Target sequence, a glyoxalase: MILETYVRVFVDPGVLDRTIDFYRSLLSGVVSLRFAYPQQELELAAVSSEKLSVLIIAGTAEKRVPFEATRLTIKVDNLETMIAALLNGSADQLEPIQTTPVGRKTRFRHADGTVVEYVDHVDPRSTVPQSS

Starting binder sequence, a nanobody: EVQLVESGGGLVQPGGSLTLSCAASGFTFRLFVMAWYRQAPGKKRELVAGISTRGGTKYADSVKGRFTISRDNAKNSVYLQMNSLRAEDTAVYYCAAVPEILNTPDEDLFYWGQGTLVTVSS

The two are predicted to dock like this:
């Protein structure tokens, strides 16, 4: 089953703070991550709410290229089950399953052209705050 | 400045035990996945164990049942308890950190320690 969905948002350098403020207000959300990645010249932030989470990636167009093709990240409870459903629905797997320190990931292109990253995780609980 | 400092490596007999420690600074530790990787001479670096921000764990098949990863967010530290050590566990062990939301296999995007050598001699 789908456990969490992250919409990816890409902005130029120097726009990160006002983008965070926009999504925090829009979603009535919380800033769940703020992180600088100097070697890659990227800044990342997440704004999380009960209904939607946004991963904001700030950097120049060149530095964002590795991330920009993927529109969504979807966390699932069972990656093999999701892969089977995607293949049955005529989606194309773009890479084999890759191991991460706490899970696995792969990407699919859906029949409509949408690229989605599917991940599983050793902790299936949502990272979004459940109460206020 | 991010720092990951491993300790606890050394020489041990087969069947023995060691505890590795990694002290972290320069980032918000509780928001990062922490992991141990190892690299034997002539081999690729491989994941040994990972631990999520909430304590969920993942282990390489070769170490399941023998190794235990844990973290102490109050001390900004991650540990690897290694029991029933074998000659094939001989390697340099590295502490690694990556933001959990990034969840990437791309090791160029990890923070890395300098490593601690574990030698298991028969």

The site spans several target strands and loops. Target Tyr6, Leu33, Phe35, Tyr37, Leu44 and Leu55 offer a largely hydrophobic surface, while the stretch from Gln98 to Lys105 sets polar groups around nonpolar Pro101 and Val102. The target segment around Asp123 also meets the binder.

Nothing here is measured: structures and effects on binding alike are predicted by a model. Numbering is sequential along each chain, with no antibody scheme.

## Mutant 1

Q: How does changing binder proline 99 to asparagine alter recognition of the target?

A: Predicted recognition worsens greatly. In CDR3, Pro99 rests against target Leu33 and Phe35, whereas the mutant cannot be placed reliably. Proline's ring probably both shapes the loop and suits these nonpolar neighbours.

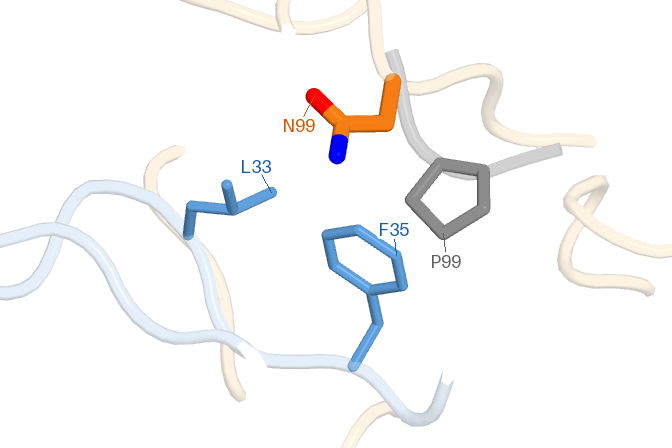
Proline 99 to asparagine near target Leu33 and Phe35, with the old side chain gray, the new one orange and target residues blue. The close-ups each come from a single predicted structure, whose polar contacts are dashed; a bond that most other predictions lack is treated as absent in the text.

## Mutant 2

Q: Does changing binder lysine 58 to alanine, proline 99 to phenylalanine, proline 105 to glutamine and tyrosine 111 to leucine sacrifice binding strength?

A: Yes, predicted strength falls steeply, and no dependable pose emerges. Among the original contacts, Lys58 meets target Pro101, Val102 and Val122, while Tyr111 lies against target Phe35 and Tyr37. No single change can be blamed.

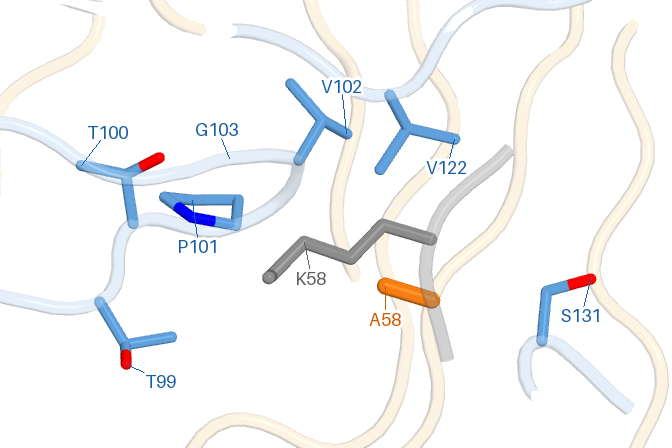
Lysine 58 to alanine near target Pro101, Val102 and Val122.

## Mutant 3

Q: Is changing binder proline 105 to serine a help, a hindrance, or neither?

A: A predicted help, and this becomes the running best. The CDR3 residue trades packing against target Gln98, Thr100 and Lys105 for a hydrogen bond to Gln98. Binder Ser52 and the Gly56 backbone also gain hydrogen bonds to target Asp123. Removing the rigid ring may let the loop settle better here.

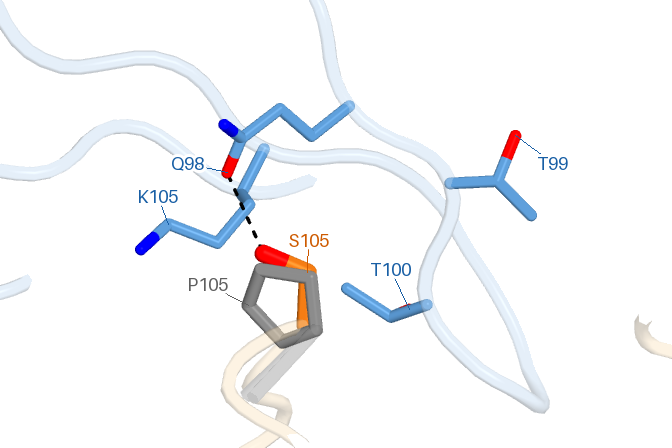
Proline 105 to serine near target Gln98, Thr100 and Lys105.

## Mutant 4

Q: Could changing phenylalanine 32 to isoleucine, glycine 50 to phenylalanine, isoleucine 101 to threonine and aspartate 108 to serine give the binder a tighter hold?

A: No, a much looser hold is predicted, with no trustworthy pose. Beforehand, Phe32 contacts target Phe35, Ile101 contacts target Tyr6, and Gly50 grazes target Pro101 and Val102. Lost hydrophobic packing or crowding at position 50 could contribute, but the effects are inseparable.

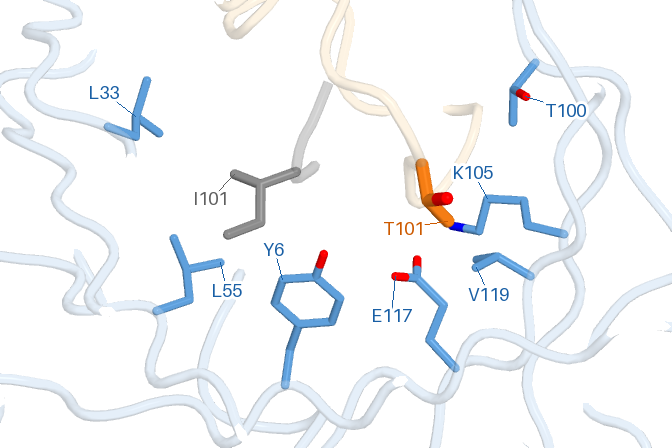
Isoleucine 101 to threonine, laid onto the earlier pose, near target Tyr6, Leu33 and Leu55.

## Mutant 5

Q: Is binding lost on changing binder asparagine 103 to glutamine?

A: No, predicted binding improves, and Gln103 joins Ser105 in the running best. In CDR3, Asn103 hydrogen-bonds to target Thr100 and the Asp120 backbone. Glutamine instead bonds to target Tyr6 and leans on Val119. Its extra methylene may bring the same amide group within reach of better partners.

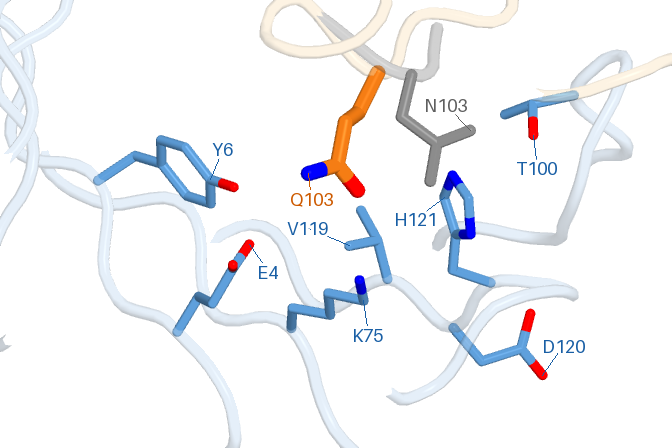
Asparagine 103 to glutamine near target Tyr6, Thr100, Val119 and Asp120.

## Mutant 6

Q: How does changing leucine 31 to tyrosine alter the way the binder recognises the target?

A: Predicted recognition is essentially unchanged, so the running best stands. In CDR1, Leu31 only brushes target Ser32 and Pro129, while tyrosine reaches Leu33 and Phe35. Losses elsewhere, including binder Leu109's packing against target Tyr37, may offset that gain.

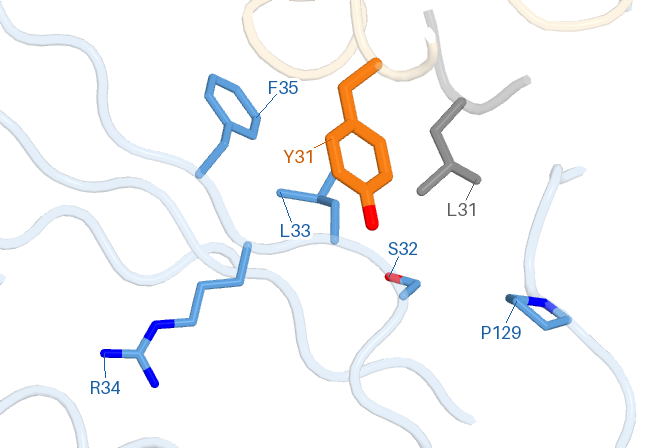
Leucine 31 to tyrosine near target Leu33, Phe35 and Pro129.

## Mutant 7

Q: Does changing binder isoleucine 101 to leucine sacrifice binding strength?

A: Yes, predicted strength drops. Ile101 of CDR3 nestles against target Tyr6, Leu33 and Ala46. Leucine keeps Tyr6 but exchanges the other two for Ser32. Since these side chains are isomers, the position of the branch probably matters to the fit.

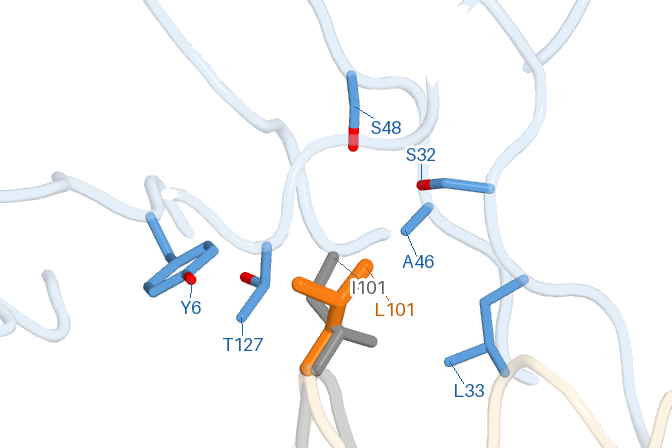
Isoleucine 101 to leucine near target Tyr6, Ser32, Leu33 and Ala46.

## Mutant 8

Q: What is the verdict on changing binder aspartate 108 to serine: help, hindrance, or neither?

A: Neither, by prediction, and it is not kept. A hydrogen bond from this CDR3 residue's backbone to target Gln40 fades to a glancing contact. Binder Lys58 gains bonds to the backbone of target Thr100 and Gly103, perhaps compensating.

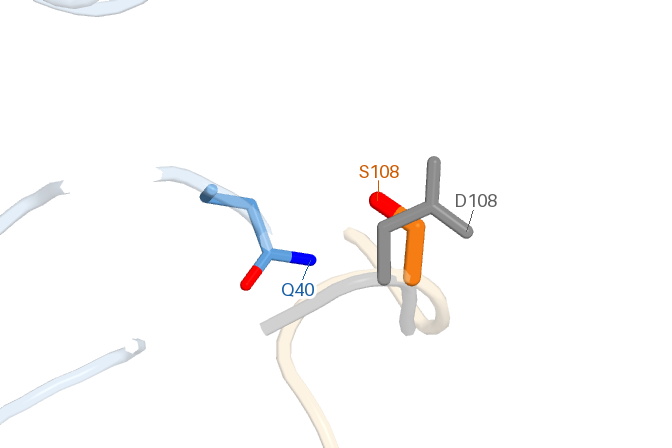
Aspartate 108 to serine near target Gln40.

## Mutant 9

Q: Could changing glycine 56 to lysine, lysine 58 to glutamate, threonine 104 to serine and phenylalanine 110 to tyrosine tighten the binder's hold?

A: No, the modelled hold is far looser, and the binder shifts. Glu58 retains target Pro101 but loses Val102 and Gly103, while binder positions 33 and 110 lose their packing against Pro101. Ser104 does gain hydrogen bonds to target Lys105 and Glu117. Poorer enclosure of the target loop may outweigh these, though no change is isolated.

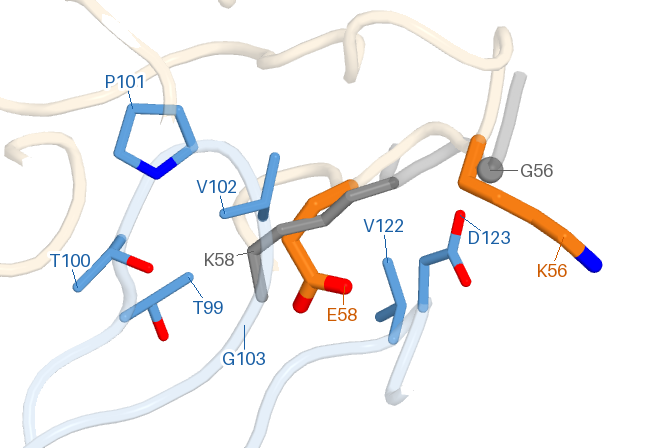
Lysine 58 to glutamate and glycine 56 to lysine near target Pro101, Val102 and Asp123.

## Mutant 10

Q: Is binding lost on changing binder proline 99 to glutamate?

A: Yes, predicted binding declines sharply. Glutamate still touches target Leu33 and Phe35, but binder Val2, Ile101 and Gln103 lose contact with target Phe35, Ala46 and Val119, respectively. Losing the ring may disturb CDR3, and a charge is ill suited to this nonpolar patch.

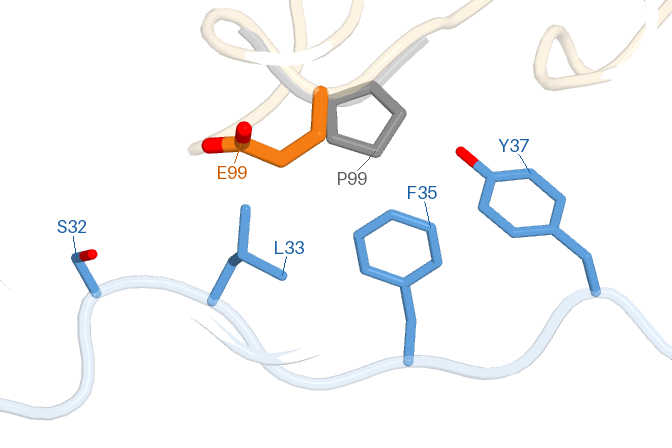
Proline 99 to glutamate near target Leu33, Phe35 and Tyr37.

## Mutant 11

Q: How does changing binder arginine 54 to tyrosine affect recognition?

A: Recognition is predicted to worsen. Arg54 in CDR2 hydrogen-bonds to the backbone of target Ser126, whereas tyrosine merely skims Thr127, Val128, Pro129 and Ser131. A stiff ring seems a poor substitute for a long, flexible hydrogen-bond donor.

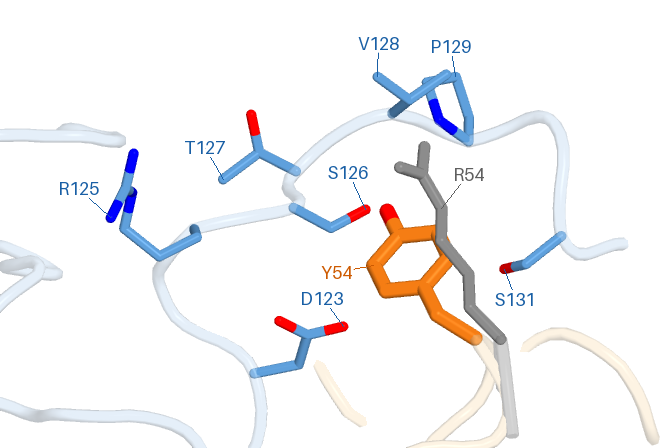
Arginine 54 to tyrosine near target Ser126, Thr127, Val128 and Pro129.

## Mutant 12

Q: Does changing binder alanine 35 to tyrosine sacrifice binding strength?

A: Yes, a large loss is predicted. Ala35 sets its methyl group against target Pro101, and with tyrosine no convincing pose is found. There is probably no room for an aromatic ring.

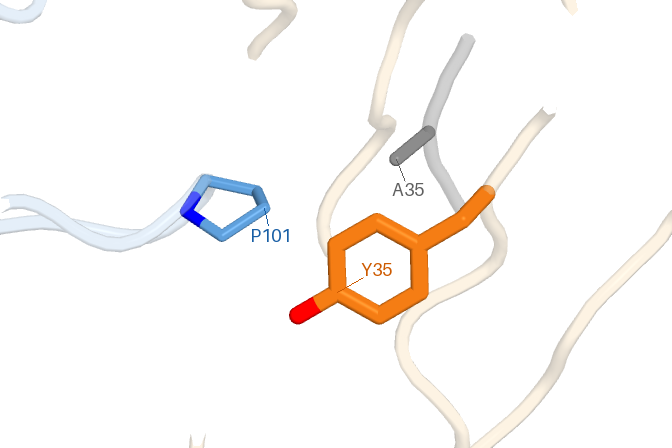
Alanine 35 to tyrosine near target Pro101.

## Mutant 13

Q: Does changing binder isoleucine 51 to arginine help, hinder, or do neither?

A: It hinders predicted binding. Either residue at this CDR2 position scarcely reaches target Val102, so the contacts do not explain the result. Isoleucine may instead support the nanobody's own fold.

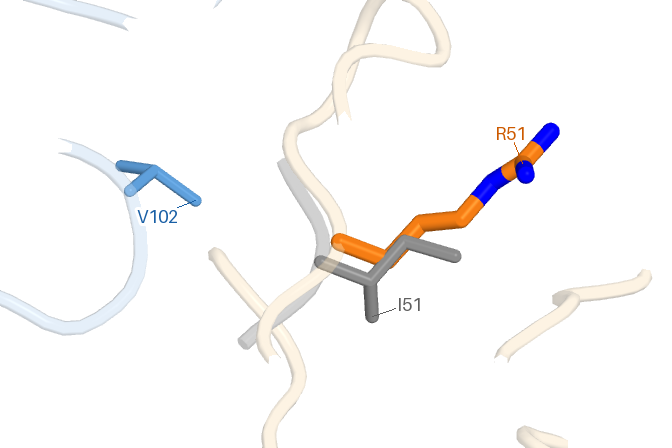
Isoleucine 51 to arginine near target Val102.

## Mutant 14

Q: Could changing proline 99 to arginine, threonine 104 to leucine, leucine 109 to tryptophan and tyrosine 111 to methionine give the binder a tighter hold?

A: No, the computed hold is much looser. The binder moves, and none of these CDR3 replacements keeps a consistent target contact. Losses include Leu109's packing against target Tyr37 and Phe67, and Tyr111's hydrogen bond to the target Ala36 backbone. Removing Pro99 is a plausible cause, but is not isolated here.

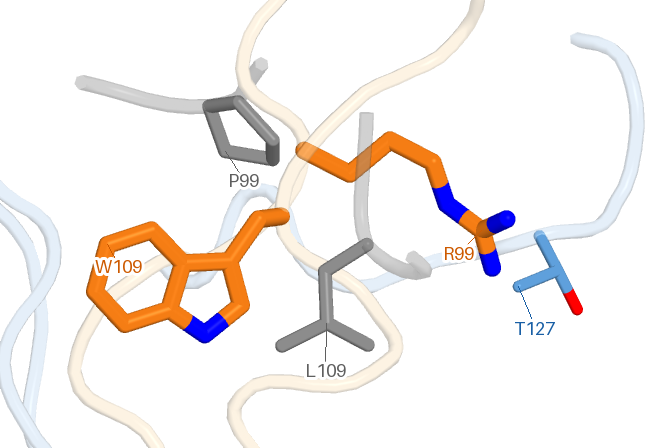
Leucine 109 to tryptophan and proline 99 to arginine, with the old binder laid onto the new pose and target Thr127 drawn.

## Mutant 15

Q: Is binding lost on changing binder proline 99 to phenylalanine alone?

A: Yes, predicted binding falls heavily. Phenylalanine still meets target Leu33 and Phe35, although binder Ile101 loses target Ala46 and binder Ser52 loses its bond to target Asp123. Polar, charged and aromatic replacements all fare badly, suggesting that proline's shape and backbone constraint matter beyond hydrophobicity.

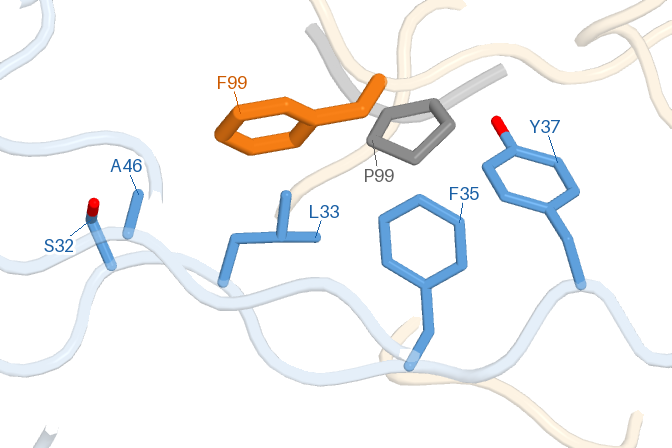
Proline 99 to phenylalanine near target Leu33, Phe35 and Ala46.

## Mutant 16

Q: How does changing binder leucine 31 to tyrosine, threonine 104 to proline, serine 105 to isoleucine and tyrosine 111 to serine alter recognition?

A: Predicted recognition improves, and all four changes enter the running best. Tyr31 covers target Leu33, Phe35 and Pro129. Ile105 replaces the hydrogen bond to target Gln98 with packing against Gln98 and Lys105. Pro104 makes only light contact but may stiffen CDR3.

Ser111 gives up tyrosine's contacts with target Phe35, Ala36 and Tyr37, while binder Val2 and Phe27 gain target Pro38, and binder Phe32 gains target Tyr37. This redistributed packing may explain the improvement, but credit belongs to the combination: Tyr31 alone makes little difference.

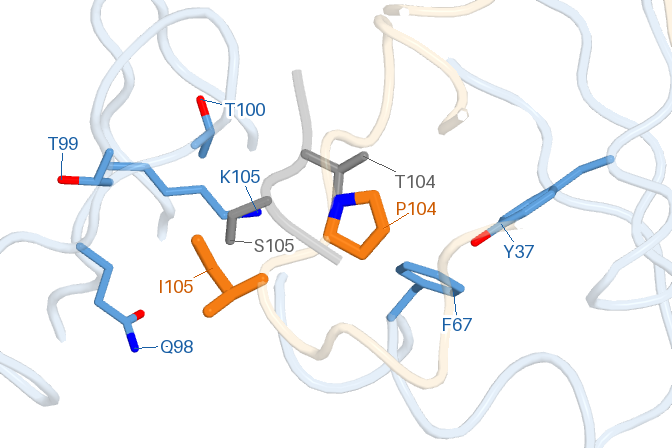
Serine 105 to isoleucine and threonine 104 to proline near target Tyr37, Phe67, Gln98 and Lys105.

## What this target wants

Mutant 16 is the overall best, predicted to bind far better than the start, with a confidently modelled interface. It carries Tyr31, Gln103, Pro104, Ile105 and Ser111.

Final binder sequence: EVQLVESGGGLVQPGGSLTLSCAASGFTFRYFVMAWYRQAPGKKRELVAGISTRGGTKYADSVKGRFTISRDNAKNSVYLQMNSLRAEDTAVYYCAAVPEILQPIDEDLFSWGQGTLVTVSS

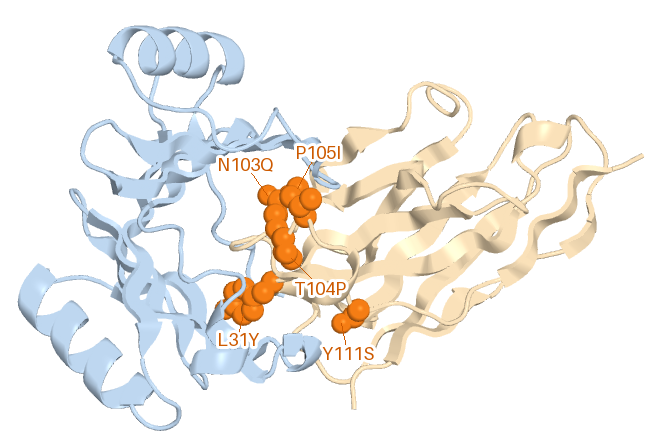
The final complex, with the target pale blue, the binder pale orange and side chains that differ from the start as orange spheres.

The predictions favor well-fitted nonpolar side chains on the target's hydrophobic strands: aromatic rings at binder positions 31 and 32, proline at 99, isoleucine at 101 and leucine at 102. Around target Pro101, they favor a small residue at binder position 35, with Val33, Leu47, Lys58 and Phe110 completing the enclosure.

On the more polar surface, they favor binder Gln103, which in the final model bonds to target Thr100 and, through its backbone, Lys105. Near target Gln98, binder position 105 does well with serine, or with isoleucine in the final combination.

They disfavor replacing binder Pro99, putting a bulky ring at 35, moving the branch at 101, or introducing arginine at 51 or tyrosine at 54.